# Redesigning a nanobody against a DUF4123 domain-containing protein

Target, a DUF4123 domain-containing protein from Rhodospirillales: MPAPPTTVGEARLALVLFSGEADMKWLRILKPGFRHCFTAIESGPRWIIYNPLSHQTEIIVIEPDDFFRLVDGYKKQGLRMVSWVTKSAPLNPAPWAPYTCVEAIKRVLGIHAYRVATPWNLYNFLKKYND

Starting nanobody, numbered sequentially like the target rather than by an antibody scheme: QVQLQESGGGLVQAGGSLRLSCAASGITSPYVMWAWYRQTPGKQRERIAIISDAIPPAYVDSVKGRFTISRDDAKNTMYLQMNSLIPEDTAVYYCNLTQYRSSSGDEFWGRGTQVTVSS

All structures and effects described here come from a structural model and, however plausible, are untested predictions.

## Round 1

Tyr31Trp + Pro56Thr + Ala58Asn is a far poorer predicted binder than the parent, the best design so far, which here is the starting nanobody. No reliable complex emerges. In the parent, Tyr31 of CDR1 lies against the target's Asp65 and Phe68, while Pro56 of CDR2 rests on target Ser83 and hydrogen-bonds to it through the backbone. Losing proline's rigidity may loosen CDR2, but the three swaps cannot be separated.

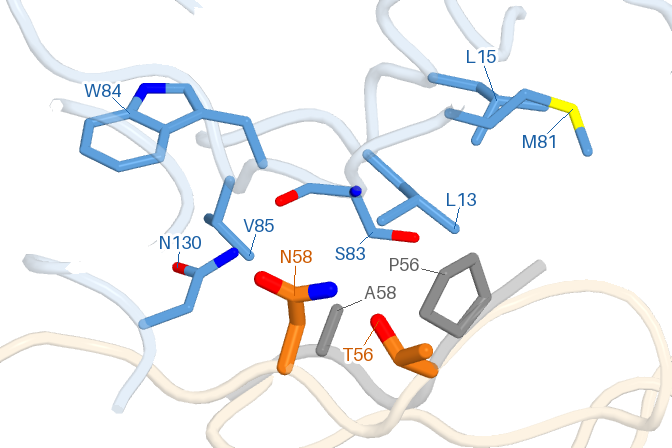
Ala58Asn and Pro56Thr, with old side chains gray, new ones orange and target residues, including Leu13, Ser83 and Val85, blue. Dashes in these pictures mark polar contacts in a single prediction; the text counts only contacts that most of the models share.

## Round 2

With Asp53Leu + Ala58Gly + Ser102Gln, predicted binding is greatly reduced, and the model cannot place the nanobody with confidence. The parent's Asp53 and Ser102 make backbone hydrogen bonds to target Lys75 and Asp65, respectively. Such bonds can survive a change of side chain, so the cause may lie in removing a negative charge near Lys75 or in the flexibility glycine brings.

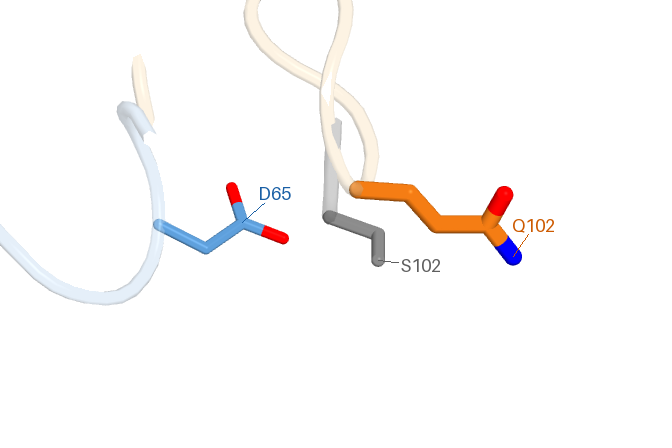
Ser102Gln beside target Asp65.

## Round 3

Pro57Leu + Tyr100Val + Ser104Gln underperforms the parent in silico. Leu57 keeps the backbone hydrogen bond to target Ser83. In CDR3, Tyr100 spans the target's Pro45, Pro64 and Phe68, whereas the shorter valine touches Asp65 but no longer reaches Pro45. Gln104 also gives up serine's light contact with the two prolines. Thinner coverage of this patch is a plausible cost.

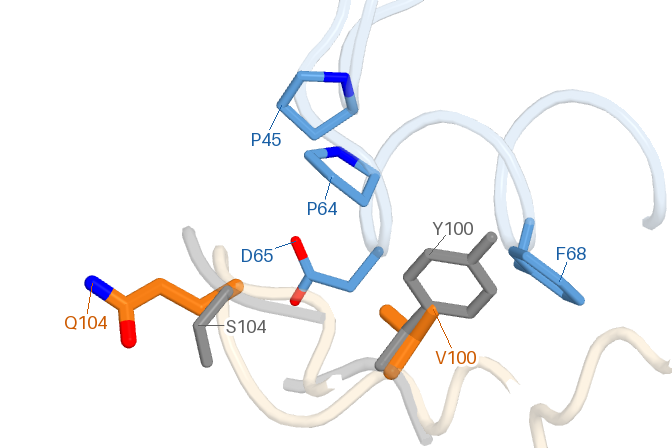
Tyr100Val and Ser104Gln with target Pro45, Pro64, Asp65 and Phe68.

## Round 4

Ser103Asn + Ser104Ala is predicted to bind more weakly. The parent's two CDR3 serines only graze the target, around Pro45, Arg46, Glu63 and Pro64. Asn103 retains a faint contact with target Glu63, and Ala104 has no lasting partner. Such small differences do not clearly explain the loss.

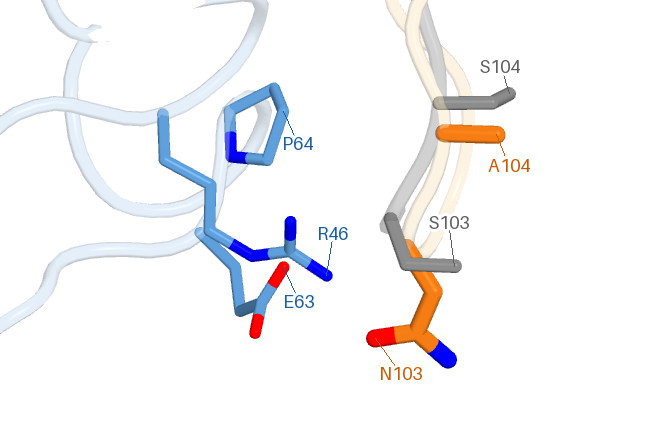
Ser103Asn and Ser104Ala near target Arg46, Glu63 and Pro64.

## Round 5

Ile55Leu + Arg101Gly gives a poorer predicted binder. Ile55 of CDR2 sits against a hydrophobic cluster formed by the target's Leu13, Leu15 and Phe67. Leucine keeps these partners and adds Trp47, and Gly101 gains a backbone hydrogen bond to target Asp65. However, the binder's Tyr31 leaves Asp65 and its Pro57 loses the bond to target Ser83, suggesting that local gains can unsettle the fit elsewhere.

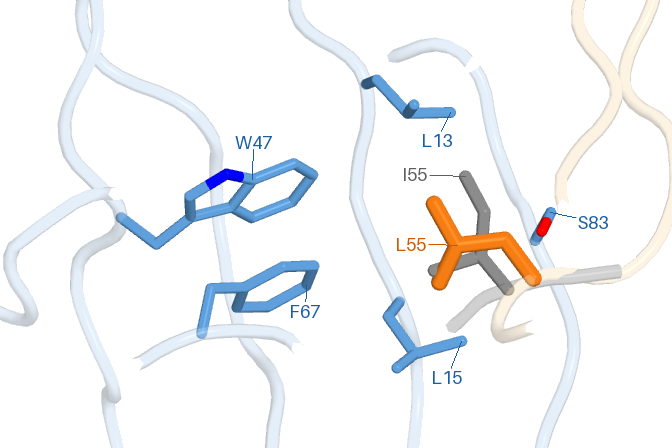
Ile55Leu among target Leu13, Leu15, Trp47 and Phe67.

## Round 6

Met33Tyr + Ala54Tyr underperforms by a wide margin in silico, yielding no trustworthy binding mode. In the parent, Met33 of CDR1 touches target Leu13, and Ala54 of CDR2 fits against the target's helical Phe68 and Val71. Bulky, rigid rings probably crowd spaces that suit a flexible chain and a methyl group, though either swap alone might be responsible.

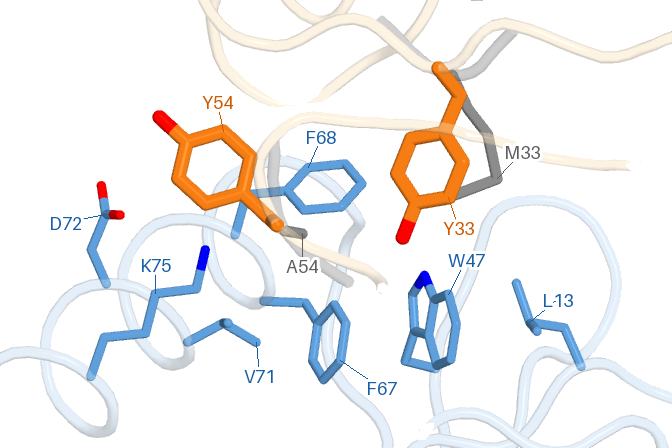
Ala54Tyr and Met33Tyr with target Leu13, Phe68 and Val71.

## Round 7

Ile50Lys + Ala58Leu is predicted to bind far more weakly, again without a dependable pose. The parent's Ile50 leans on target Leu13, and Ala58 skims the target's strand residues Leu13, Ser83 and Val85. Lysine would bring a charge to a nonpolar contact, which is usually costly, and leucine may be too long for position 58.

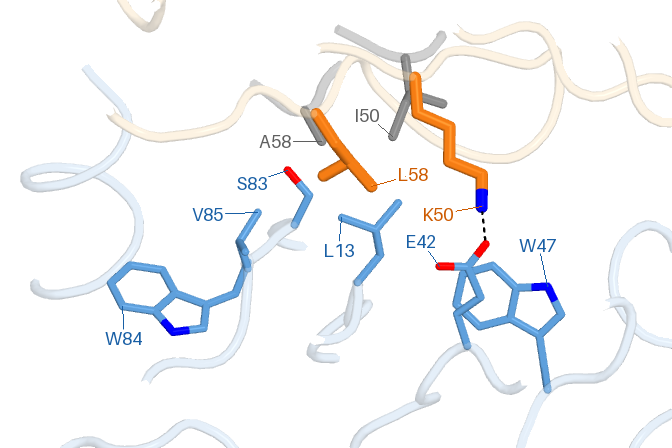
Ala58Leu and Ile50Lys near target Leu13, Ser83 and Val85.

## Round 8

Predicted binding is reduced by Tyr31Trp + Ser104Gly. The larger ring keeps target Phe68 but trades Asp65 for Arg69, and Gly104 makes no persistent contact. The binder's Ile55 also shifts from target Phe67 toward Trp47 and Phe68. Since a complex still forms in the model, Trp31 alone is unlikely to explain the collapse in round 1.

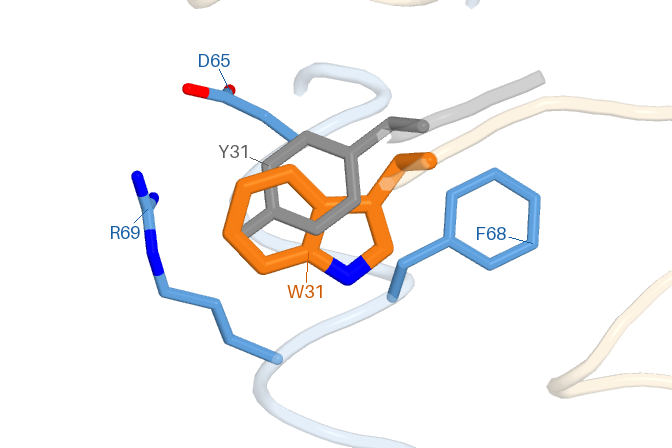
Tyr31Trp against target Asp65, Phe68 and Arg69.

## Round 9

Tyr31Pro + Tyr100Phe makes a much poorer predicted binder, with no credible docked structure. Both parent tyrosines contact target Phe68. Phenylalanine removes only a hydroxyl, while proline removes the ring and constrains the CDR1 backbone. Proline is therefore the likelier culprit, although neither swap is tested alone.

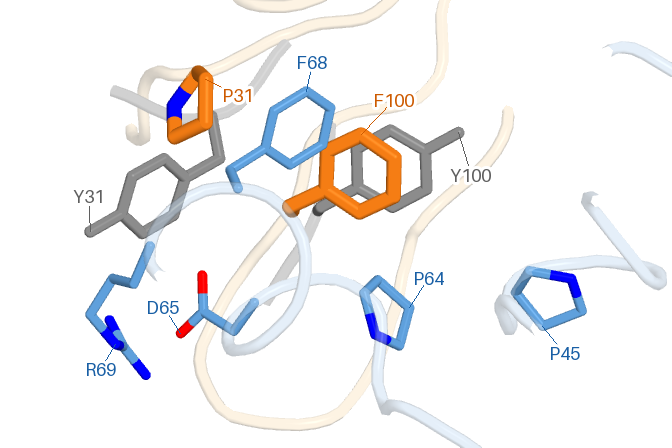
Tyr100Phe and Tyr31Pro around target Pro64, Asp65 and Phe68.

## Round 10

For Tyr100Glu + Ser102Asp, predicted binding is sharply reduced and the pose becomes uncertain. The parent's ring against target Pro45, Pro64 and Phe68 is gone, and two carboxylates arrive near target Asp65. Lost nonpolar contact and charge repulsion probably both contribute.

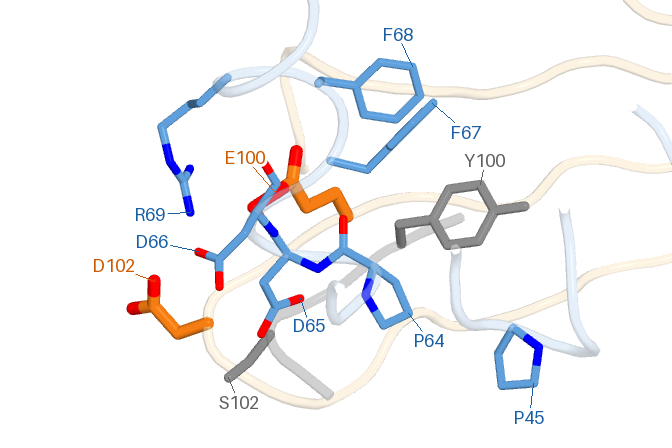
Tyr100Glu and Ser102Asp with target Pro64, Asp65, Asp66 and Phe68.

## Round 11

Ile55Met + Gly105Tyr outperforms the parent in silico and takes its place. Met55 keeps target Leu13 and Leu15 and reaches Trp47 and Ser83 instead of Phe67; its unbranched chain may adapt to the cluster better than isoleucine or leucine. In CDR3, Tyr105 lays a ring against target Pro45, which glycine hardly reaches. Either gain could offset the loss of the backbone bond between binder Pro57 and target Ser83.

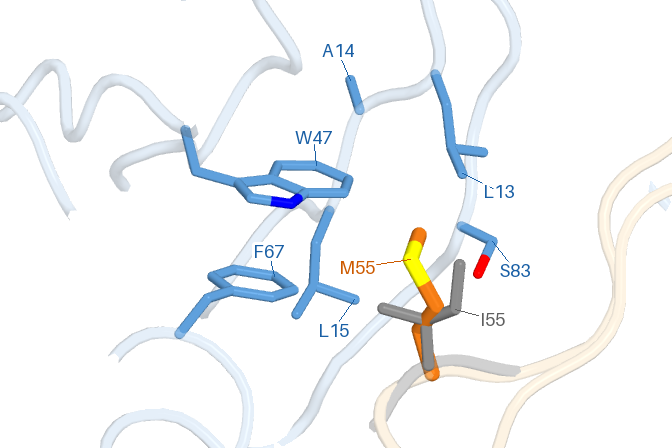
Ile55Met among target Leu13, Leu15, Trp47, Phe67 and Ser83.

## Round 12

Ser102Arg + Ser103Thr leaves predicted binding essentially unchanged, so the parent stays. Arg102 hydrogen-bonds through its backbone to target Asp65, which Ser102 now only brushes, but the positive side chain forms no salt bridge. Thr103 remains at the fringe, near target Arg46, Glu63 and Pro64.

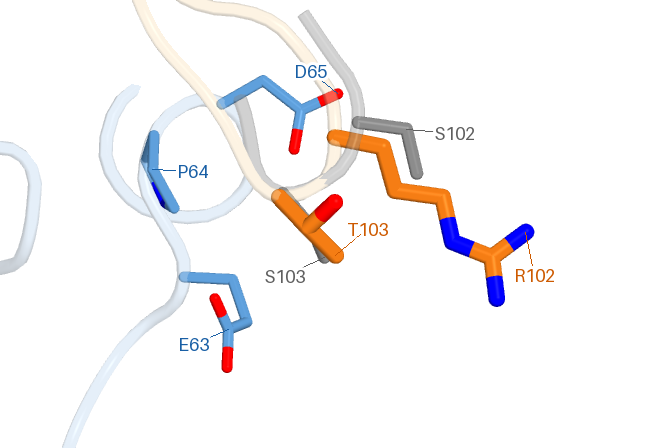
Ser102Arg and Ser103Thr beside target Glu63, Pro64 and Asp65.

## Round 13

With Pro57Asn + Ser102Arg + Ser103Thr, predicted binding is improved, and all three swaps are carried forward. Only Asn57 distinguishes this design from round 12, so it accounts for the gain in this background. Like proline, it scarcely meets target Ser83, but the binder's nearby Ala54 acquires a backbone hydrogen bond to target Lys75. Asparagine may let CDR2 settle differently. Arg102 again bonds to target Asp65.

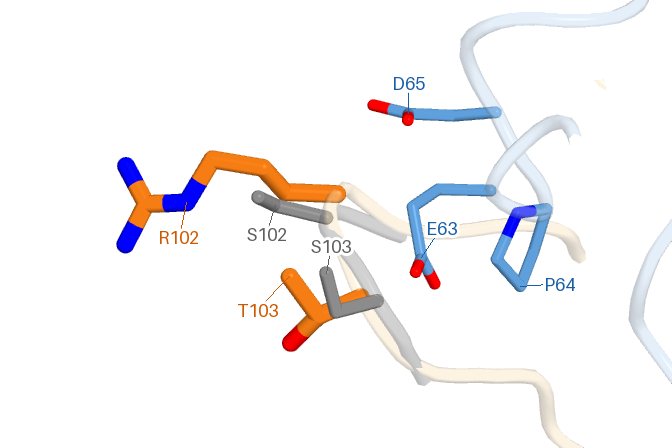
Ser102Arg and Ser103Thr with target Glu63, Pro64 and Asp65.

## Round 14

Ser104Asp + Glu107Gln is predicted to bind more tightly and becomes the parent. Asp104 lies only loosely against target Pro45 and Pro64, and position 107 has no stable contact before or after. The gains appear elsewhere: binder Thr103 makes a backbone hydrogen bond to target Arg46, and binder Met33 meets target Trp47 and Phe68. Moving a negative charge along CDR3 may reshape the loop, but the effect looks indirect and belongs to the pair.

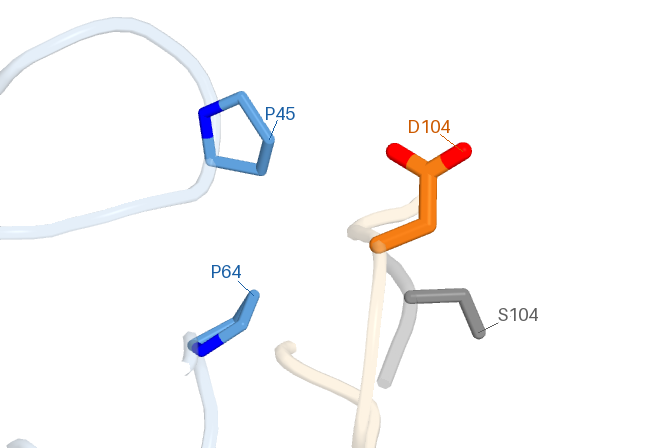
Ser104Asp near target Pro45 and Pro64.

## Round 15

Ala54Val + Met55Leu is a poorer predicted binder. Val54 adds contact with target Val71, but Leu55 gives up target Leu13, Phe67 and Ser83, all of which Met55 reaches in this parent, while picking up Phe68. The binder's Met33 loses target Trp47 and Phe68, and its Tyr31 loses a hydrogen bond to target Arg69. Adjacent branched side chains may disturb how both loops sit.

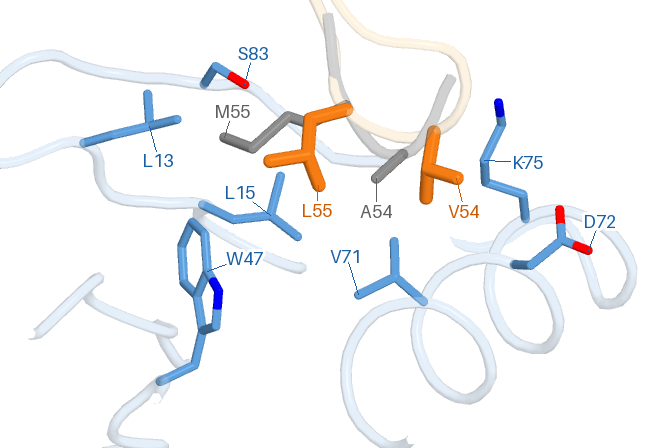
Met55Leu and Ala54Val with target Leu13, Leu15, Trp47 and Val71.

## Round 16

Tyr31Met + Tyr59Phe + Tyr105Lys underperforms in silico. Lys105 preserves contact with target Gly44 and Pro45, adding a salt bridge to Glu42 and a hydrogen bond to the Gly44 backbone. Position 59 stays peripheral. Met31, however, keeps only target Phe68, losing Asp65 and the bond to Arg69, and the binder's Met33 and Met55 also shed aromatic partners. The new salt bridge apparently cannot repay these losses.

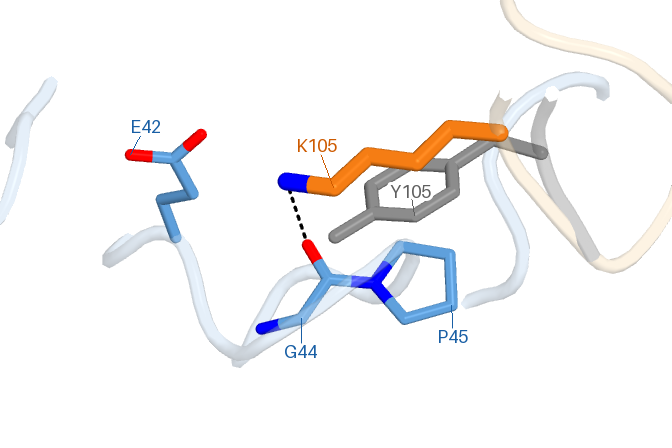
Tyr105Lys beside target Glu42, Gly44 and Pro45.

## Round 17

Predicted binding is about the same with Val32Tyr + Ala58Val + Arg101Thr, and the parent is retained. Tyr32, like valine, only grazes target Phe68. Thr101 preserves a main-chain hydrogen bond with target Asp65, which needs no particular side chain. Val58 presses more firmly on target Leu13, perhaps balancing contacts that binder Met33, Ala54 and Met55 lose with target Trp47, Lys75 and Phe67.

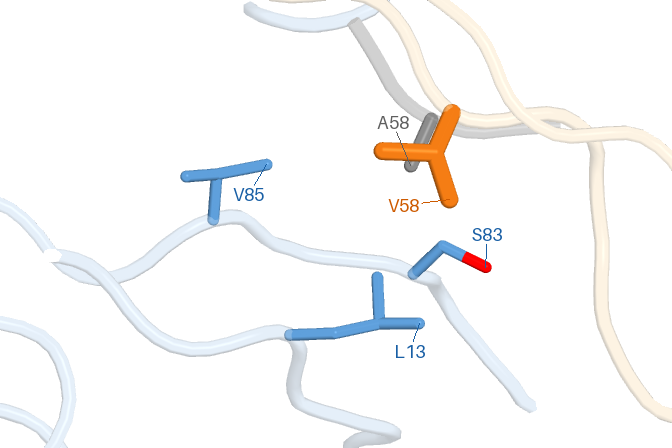
Ala58Val near target Leu13, Ser83 and Val85.

## The resulting design

The best design is that of round 14, carrying Ile55Met + Pro57Asn + Ser102Arg + Ser103Thr + Ser104Asp + Gly105Tyr + Glu107Gln. It is a far better predicted binder than the starting nanobody, and its interface is modelled with confidence.

Final sequence: QVQLQESGGGLVQAGGSLRLSCAASGITSPYVMWAWYRQTPGKQRERIAIISDAMPNAYVDSVKGRFTISRDDAKNTMYLQMNSLIPEDTAVYYCNLTQYRRTDYDQFWGRGTQVTVSS

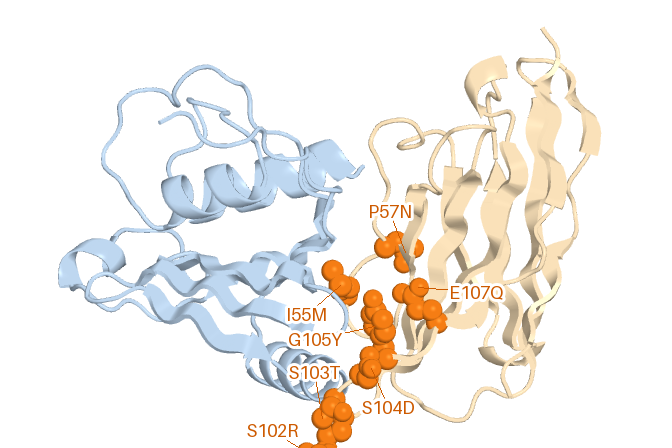
The whole final complex, with the target pale blue, the binder pale orange and side chains that differ from the start as orange spheres.

## What this target wants from a binder

The predictions favor a hydrophobic center, with flexible methionines at binder positions 33 and 55 and isoleucine at 50 covering the target's Leu13, Leu15, Trp47, Phe67 and Phe68. Beside them, they favor a small Ala54, Pro56 against target Met81 and Ser83, asparagine at 57, and alanine or valine at 58. Tyrosines suit the surrounding surface: binder Tyr31 meets target Asp65, Phe68 and Arg69, Tyr100 meets Pro64 and Phe68, and Tyr105 meets Gly44 and Pro45.

Polar contacts complete the modelled interface. In the binder's framework, never varied here, Arg47 and Asp61 form salt bridges with target Glu42 and Lys87, and Lys64 hydrogen-bonds to target Asn130. The backbone of binder residues 53 and 54 bonds to target Lys75, and that of 101 and 103 to Asp65 and Arg46.

The predictions disfavor replacing Tyr31 or Tyr100, adding bulk at 33 or 54, using leucine at 55, placing a charge at 50, and putting acidic side chains at 100 and 102 near target Asp65. Because these swaps are tested only in combination, each is a caution rather than a rule.